The target is a bacterial transcriptional regulator.

Target sequence: MARGFTHPRIEDITLNEILHALADPVRRNVVQKLMSGEVLNCSNTCSKLSPSTVSFHYKILREAGLVYSEKKGVEVLNTLRSNDVNARFPGLLDAILNCSKNAP

Starting binder sequence: QNYIMNREEEKLMIEALKKADIALEEYFKTGDLKKALREIAKLVEKLEKEIPEVDVEDYFEEFFEAYEAIGYEISDEDFEEFEKFINQ

The predicted pose of the binder on its target:
Amino acid sequence: MARGFTHPRIEDITLNEILHALADPVRRNVVQKLMSGEVLNCSNTCSKLSPSTVSFHYKILREAGLVYSEKKGVEVLNTLRSNDVNARFPGLLDAILNCSKNAP
Amino acid sequence: QNYIMNREEEKLMIEALKKADIALEEYFKTGDLKKALREIAKLVEKLEKEIPEVDVEDYFEEFFEAYEAIGYEISDEDFEEFEKFINQ
């Protein structure tokens, strides 16, 4: 079973999907790690979560347009689509993540 | 636009994925892949009834890919058997 990943085009990225994807603290933490420029896979994203749980979160992030996923051999590498999200919603991603850093 | 799961629907998906984790880990201990695939197929079928707007099978394809990415090999024949279980 081999599949490429499907990513929404920039014009198909919606506010509702971005807000839903970022309503979850695990997904906000993943996006914050990716903001630093890290390229993440299932093993180095969060050691406390199983591969299936990490994959679930990445699927939501990918379908919202926040994450670009590509296979490199057997690994799946994930990077942040910050330029695309910023083009659609200037300032939104930074505002959400700055508020998330200040949350107790 | 993709269907957006609410909080309860995400819980159902995550709980099913955790049960599928257990089934696969048991296979890696015992060698009984058919039992694991049948258990996972039942989880998929139950989820499809509970959240019919969601492409549950797509999530479970990525589930299997996540395990392959960390070094667990699941053959094309095994995937075909899984698909037969969920299409019955």
């Amino acid at each position: 079973m081999a599949r490429g990943f499907t990513h929404p085009r920039i014009e198909d990225i919606t506010l509702n999907e971005i807000l839903h994807a970022l309503a979850d603290p695990v997904r906000r933490n993943v996006v914050q790690k990716l903001m630093s420029g890290e390229v993440l896979n299932c093993s180095n994203t969060c050691s406390k979560l199983s591969p299936s749980t990490v994959s679930f979160h990445y699927k939501i992030l990918r379908e919202a347009g926040l994450v670009y996923s590509e296979k490199k051999g057997v690994e799946v590498l994930n990077t942040l689509r910050s330029n695309d999200v910023n083009a659609r919603f200037p300032g939104l991603l930074d505002a959400i993540l700055n508020c998330s850093k200040n949350a107790p | 636009q993709n269907y957006i799961m609410n909080r309860e629907e995400e819980k159902l998906m995550i709980e099913a994925l955790k049960k599928a984790d257990i089934a696969l880990e048991e296979y890696f201990k015992t060698g009984d892949l058919k039992k694991a695939l049948r258990e996972i197929a039942k989880l998929v079928e139950k989820l499809e009834k509970e959240i019919p707007e969601v492409d549950v099978e797509d999530y479970f394809e990525e589930f299997f890919e996540a395990y392959e990415a960390i070094g667990y090999e699941i053959s094309d024949e095994d995937f075909e058997e899984f698909e037969k279980f969920i299409n019955q």

All structures here are computed, and each outcome reflects a predicted interface score rather than a measured affinity.

The first round makes Phe63Met in the binder's third helix, where the phenylalanine rests against target Ser52. The variant is superior by the score and becomes the current lead. Methionine keeps that contact, while binder Leu17 gains packing and a backbone hydrogen bond with target Ser52, and binder Tyr67 reaches target Pro51. A flexible side chain may let its neighbours settle closer than the rigid ring does.

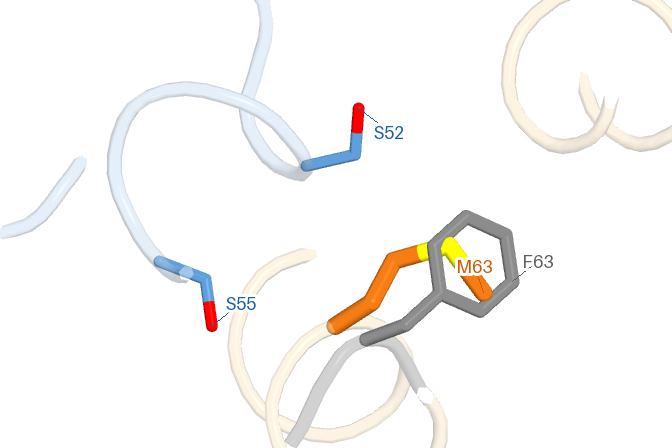
Phe63Met near target Ser52 and Ser55, with the old side chain gray, the new one orange and target residues blue. The close-ups each come from a single predicted structure, whose polar contacts are dashed; only those that persist from model to model count as bonds in the text.

Asp76Glu lengthens an acid in the binder's fourth helix that only grazes target Met1. The score is essentially unchanged, and aspartate stays. Glutamate's contact is just as marginal.

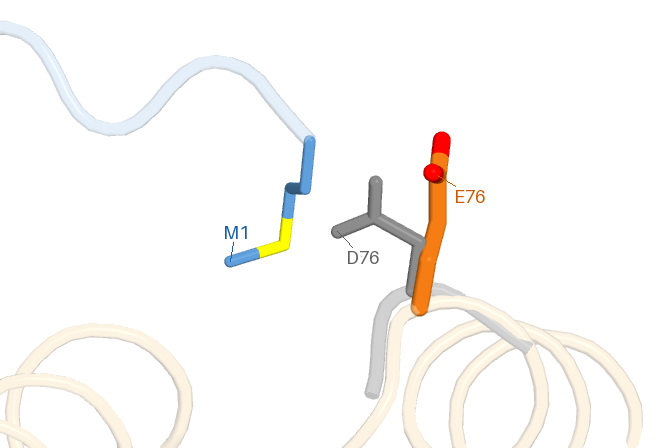
Asp76Glu beside target Met1.

In the first helix, Ile14Val shortens a side chain lying against target Phe56. The variant ties with the current lead and is set aside. Valine still reaches the ring, so the extra carbon seems dispensable.

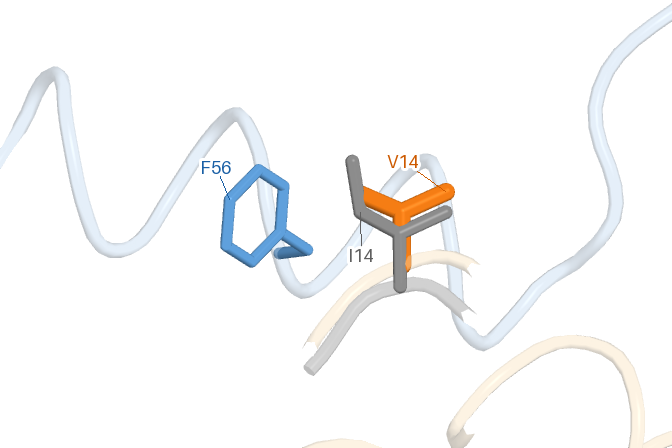
Ile14Val with target Phe56.

Met13Leu alters the adjacent binder residue, which also packs against target Phe56. The score favors neither version, and methionine remains. Leucine preserves the hydrophobic contact, while binder Asp58 loses its packing on target Lys59 and its proximity to the like-charged target Glu63.

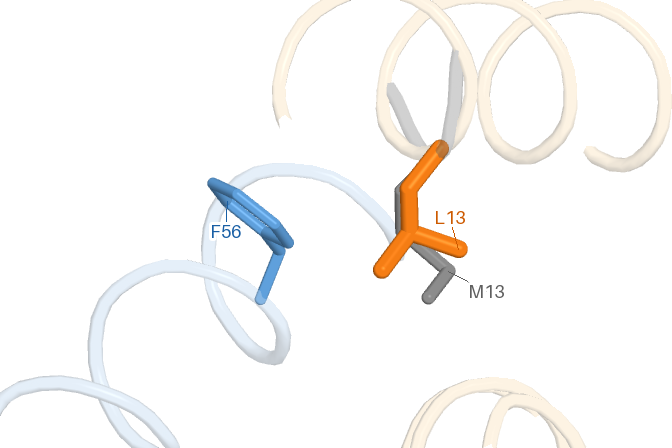
Met13Leu with target Phe56.

Ala66Thr enlarges a small third-helix residue touching target Pro51. The result is level with the current lead, which stands. Threonine adds contacts with target Cys42 and Ser55, and binder Tyr59 reaches target Ile60, but the broader contact brings no evident benefit.

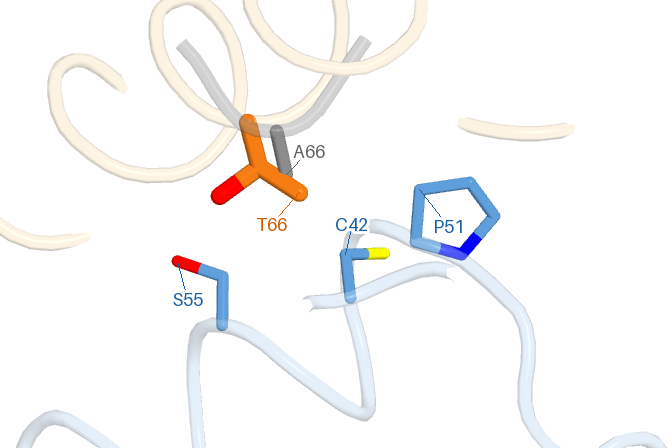
Ala66Thr among target Cys42, Pro51 and Ser55.

Met63Arg introduces a positive charge where the binder's methionine meets target Ser52. By the score this variant is far inferior, and it is discarded. Arginine still touches the serine, but binder Leu17 no longer packs there, and binder Asp58 loses its packing and salt bridge with target Lys59. A long, charged group probably fits poorly in a space that accommodates the nonpolar phenylalanine and methionine.

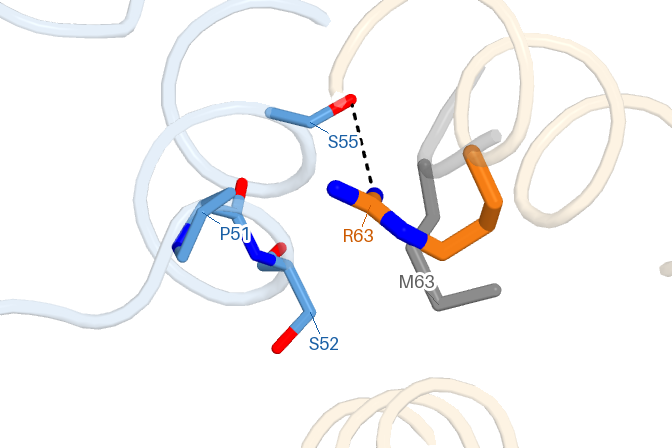
Met63Arg near target Pro51, Ser52 and Ser55.

Further along the third helix, Ala69Glu replaces a residue that merely brushes target Val74 and Glu75. It proves superior by the score and joins Phe63Met in the current lead. The glutamate hydrogen-bonds to the backbone of target Cys42 and packs against that residue and target Glu75 and Val76. This added reach apparently outweighs any repulsion from target Glu75.

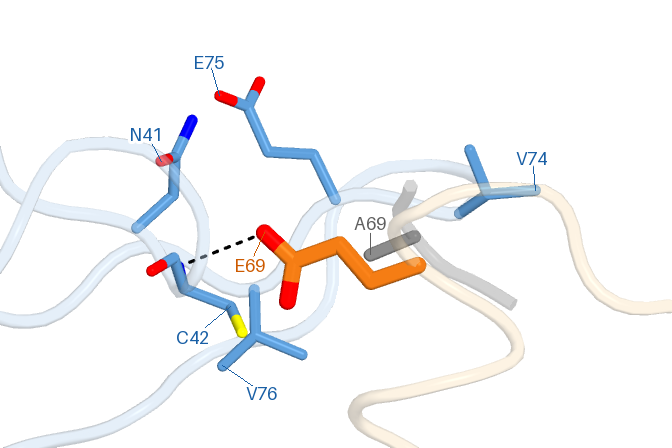
Ala69Glu with target Asn41, Cys42, Val74, Glu75 and Val76.

Asp76Thr revisits the binder aspartate, which now packs against target Met1 and hydrogen-bonds to its backbone. The score hardly moves, and the mutation is not adopted. Threonine has no stable contact with the target, and a salt bridge between binder Glu65 and target Lys71 also disappears, suggesting that neither interaction is essential.

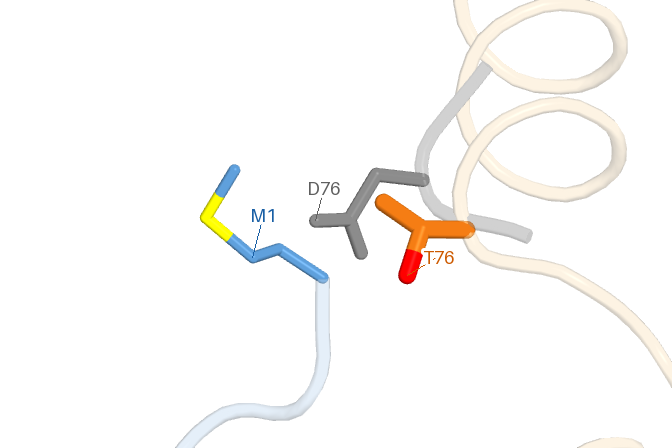
Asp76Thr beside target Met1.

Glu45Asp shortens a second-helix residue that has no lasting contact with the target. The two designs score alike, so glutamate stays. Aspartate keeps the charge and is likewise uninvolved in the interface.

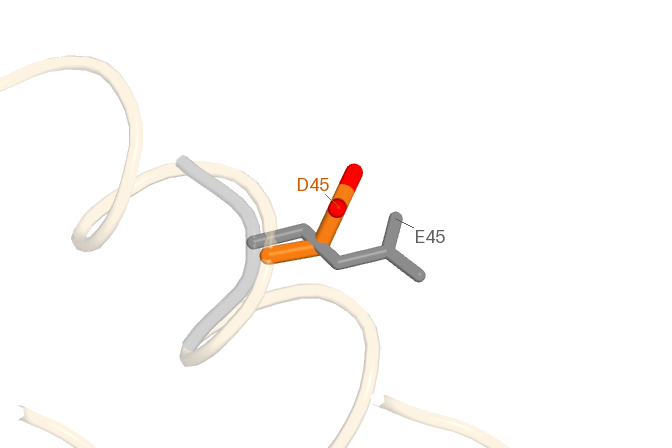
Glu45Asp, with no target residue close enough to draw.

The next round combines Met5Tyr/Lys18Asn. Binder Met5, in the N-terminal loop, packs against target Phe56 and makes a backbone hydrogen bond to target His20, while first-helix Lys18 skims target Ser52 and Thr53. The pair is inferior by the score and is dropped. Tyrosine keeps the methionine's contacts and adds target Ile60, and asparagine hydrogen-bonds to target Ser50 and Thr53. However, binder Glu10 loses its hydrogen bond to target His20, and binder Asp58 parts from target Lys59. The new contacts may come at the expense of the surrounding fit, though neither mutation can be blamed individually.

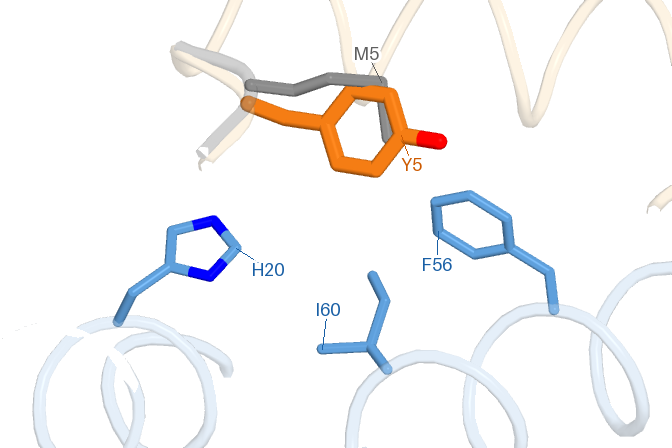
Met5Tyr with target His20, Phe56 and Ile60.

Glu62His changes a third-helix acid that forms salt bridges with target Lys59 and Arg62 and a backbone hydrogen bond to target Ser55. The variant scores on a par with the current lead and is not kept. Histidine retains the backbone bond and packs against target Phe5, so the salt bridges appear replaceable.

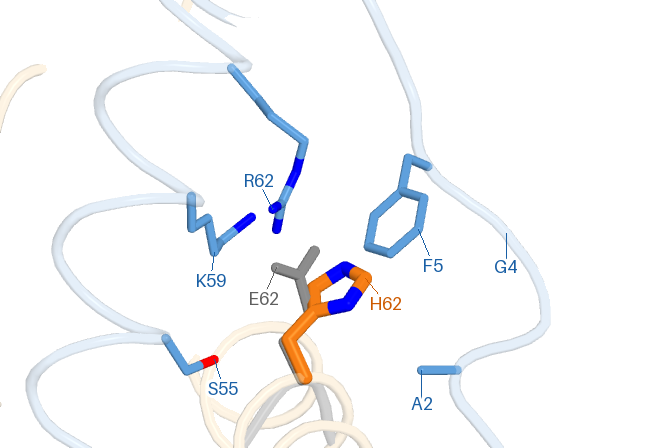
Glu62His near target Phe5, Ser55, Lys59 and Arg62.

Glu10Phe alters a first-helix glutamate that forms a salt bridge with target Arg27, hydrogen-bonds to target His20 and packs against target Phe56, close to the like-charged target Asp24. The score rates it far inferior, and glutamate is retained. Of these contacts, phenylalanine keeps only the packing. Relief from the nearby negative charge presumably cannot repay the lost polar interactions.

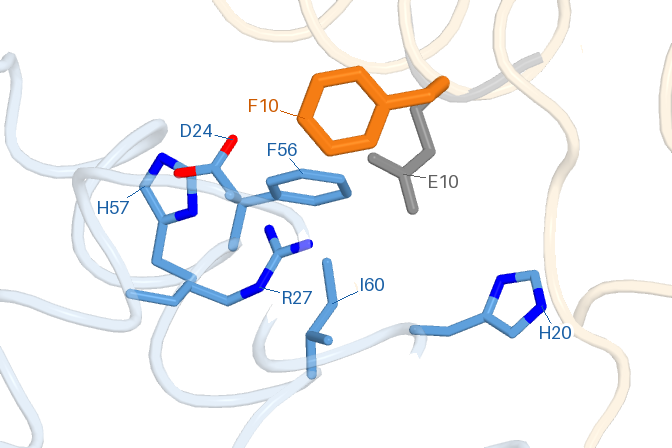
Glu10Phe among target His20, Asp24, Arg27 and Phe56.

Gln1Ser/Glu10Trp places a larger ring at the same site and shortens the binder's first residue, which lightly touches target Thr14. This design too is far inferior by the score and is rejected. Serine makes no stable contact. Tryptophan packs against target His20, Arg27 and Phe56 without the salt bridge or hydrogen bond, and binder Met5 loses its contact with target Phe56. Given the preceding round, losing the glutamate is the likelier cause.

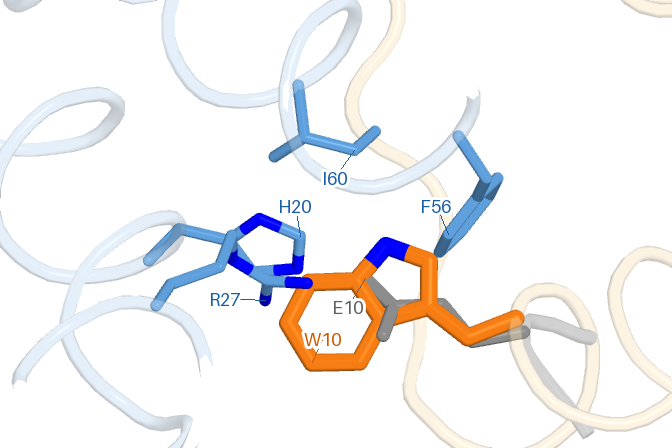
Glu10Trp with target His20, Arg27, Phe56 and Ile60.

Glu10Asp/Leu17Ile shortens that acid and changes a first-helix leucine that packs against target Ser52 and Phe56, with a backbone hydrogen bond to the serine. The combination is inferior by the score, leaving the current lead in place. Aspartate still bonds to target His20 but no longer engages target Arg27 or Phe56, and isoleucine keeps the packing without the backbone bond. Either may contribute, although every replacement of binder Glu10 loses the salt bridge, which suggests that both charge and reach matter.

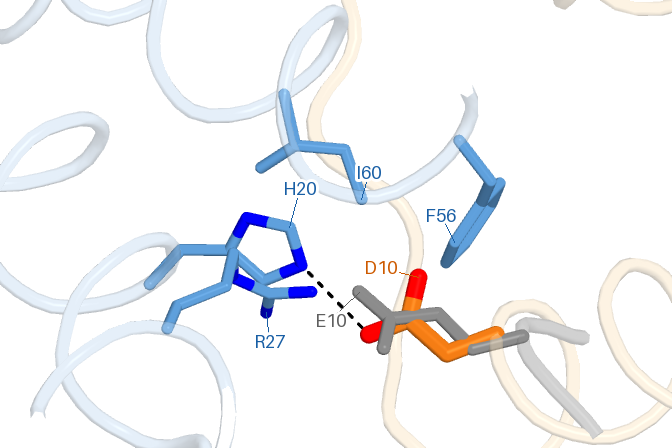
Glu10Asp near target His20, Arg27, Phe56 and Ile60.

Glu61Ala/Glu62Gln neutralizes neighbouring third-helix acids, the first paired with target Arg3 and the second with target Lys59 and Arg62. The score shows no real difference, and both glutamates stay. Alanine packs against target Arg3, while glutamine hydrogen-bonds to target Arg62 and keeps contact with target Ser55 and Lys59. Neutral contacts seem sufficient here.

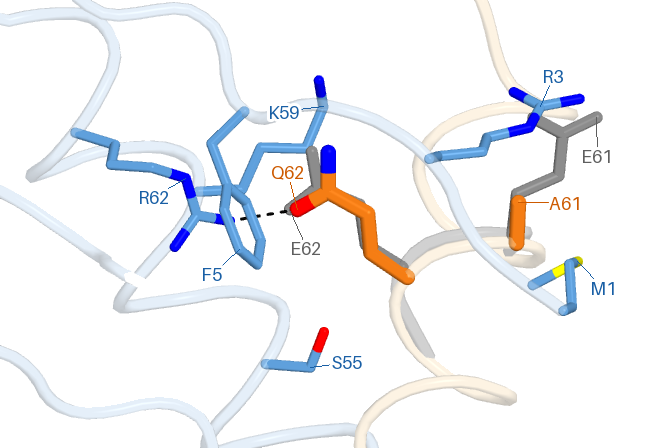
Glu61Ala/Glu62Gln with target Arg3, Ser55, Lys59 and Arg62.

In Ile4Leu/Phe28Lys, the loop isoleucine lies against target Asn16, Glu17 and His20, whereas the first-helix phenylalanine has no steady partner on the target. Superior by the score, this design becomes the current lead, carrying both mutations forward. Leucine touches the same residues as isoleucine, and lysine stays out of the interface. The contacts do not explain the gain or show which mutation provides it.

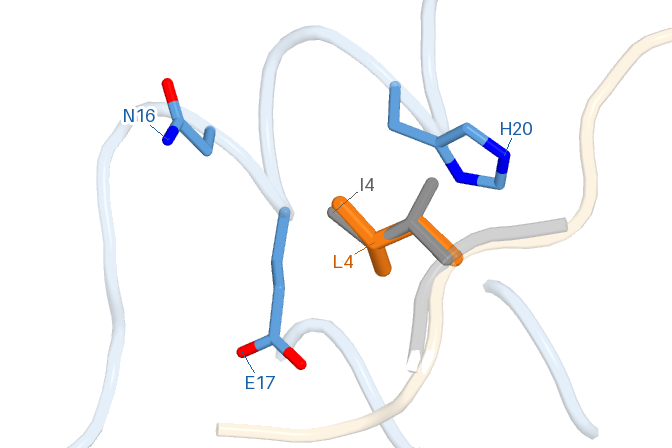
Ile4Leu against target Asn16, Glu17 and His20.

Asn2Arg/Asp58Val changes a loop asparagine that hydrogen-bonds to target Glu17 and a third-helix aspartate paired with target Lys59. The outcome is a draw, and neither mutation is taken up. Arginine forms salt bridges with target Glu17 and Glu63, and valine packs against the lysine. Meanwhile binder Leu4 loses contact with target Asn16, and binder Glu10 loses its hydrogen bond to target His20, so gains and losses may cancel.

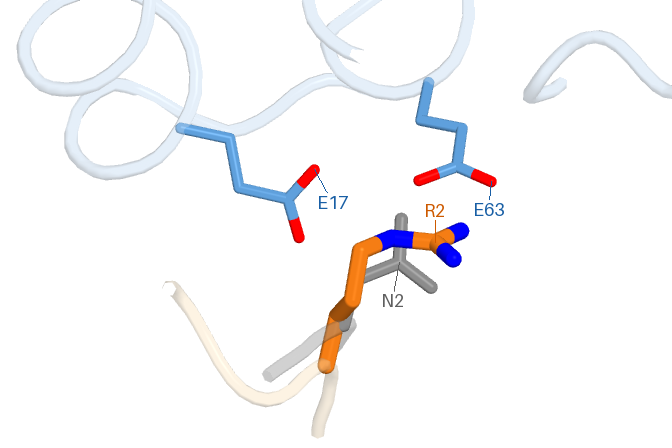
Asn2Arg with target Glu17 and Glu63.

Tyr59Glu puts an acid in place of a third-helix ring that packs against target Phe56 and Lys59. The score marks the variant as inferior, and tyrosine is kept. Glutamate touches both residues but forms no salt bridge with the lysine. An aromatic ring probably covers target Phe56 better than a carboxylate, which is costly to shield from water.

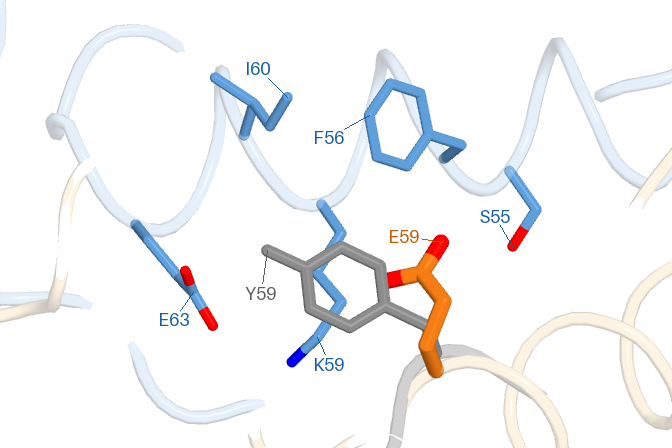
Tyr59Glu near target Phe56, Lys59 and Glu63.

Ala66Tyr installs a large ring where the binder's alanine touches target Pro51. It scores about as well as the current lead and is not retained. Tyrosine keeps that contact and extends to target Phe5, Cys42, Val54, Ser55, Tyr58 and Val76, but binder Glu62 loses its backbone bond to target Ser55 and binder Phe79 leaves target Met1. As with threonine, the site seems to tolerate added bulk without rewarding it.

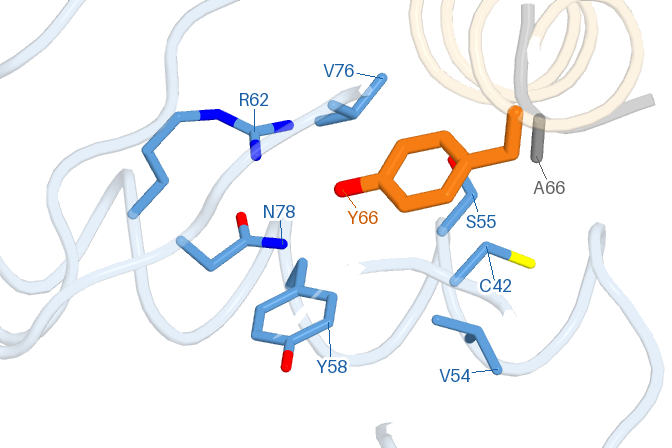
Ala66Tyr among target Cys42, Val54, Ser55, Tyr58 and Val76.

The best design overall carries Ile4Leu/Phe28Lys/Phe63Met/Ala69Glu. It is far superior to the starting binder by the score, and its interface is predicted with confidence.

Final binder sequence: QNYLMNREEEKLMIEALKKADIALEEYKKTGDLKKALREIAKLVEKLEKEIPEVDVEDYFEEMFEAYEEIGYEISDEDFEEFEKFINQ

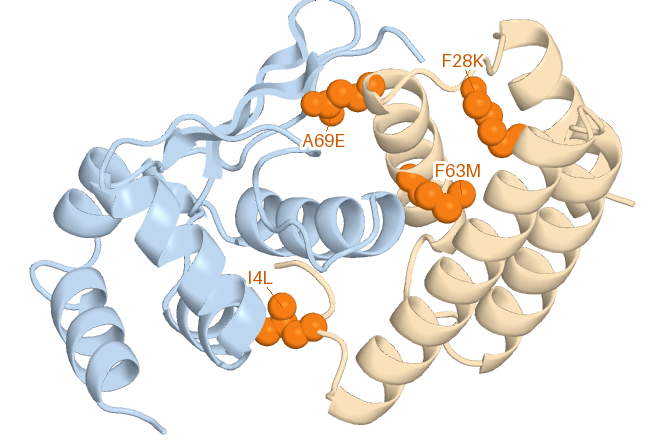
The final complex, with the target pale blue, the binder pale orange and side chains that differ from the start shown as orange spheres.

For this target, the predictions favor a binder that surrounds target Phe56 with hydrophobic side chains, supplied here by Met5, Met13, Ile14, Leu17 and Tyr59, with room for conservative changes at positions 13 and 14. They favor glutamate at binder position 10, long enough to pair with target Arg27, and flexible, nonpolar methionine at position 63 against target Ser52. Glutamate at binder position 69 usefully reaches the backbone of target Cys42. Leucine at binder position 4, against target His20 and its neighbours, and lysine at position 28 are supported only as a pair.

The predictions are more permissive at binder positions 61, 62, 66 and 76, where giving up salt bridges, adding bulk or altering peripheral contacts changes little. They argue against an aromatic residue at binder position 10, arginine at 63 and glutamate at 59, and against the combinations Met5Tyr/Lys18Asn and Glu10Asp/Leu17Ile. Additional contacts alone do not reliably improve predicted binding, which appears to depend more on matching each side chain's chemistry and reach to its part of the target.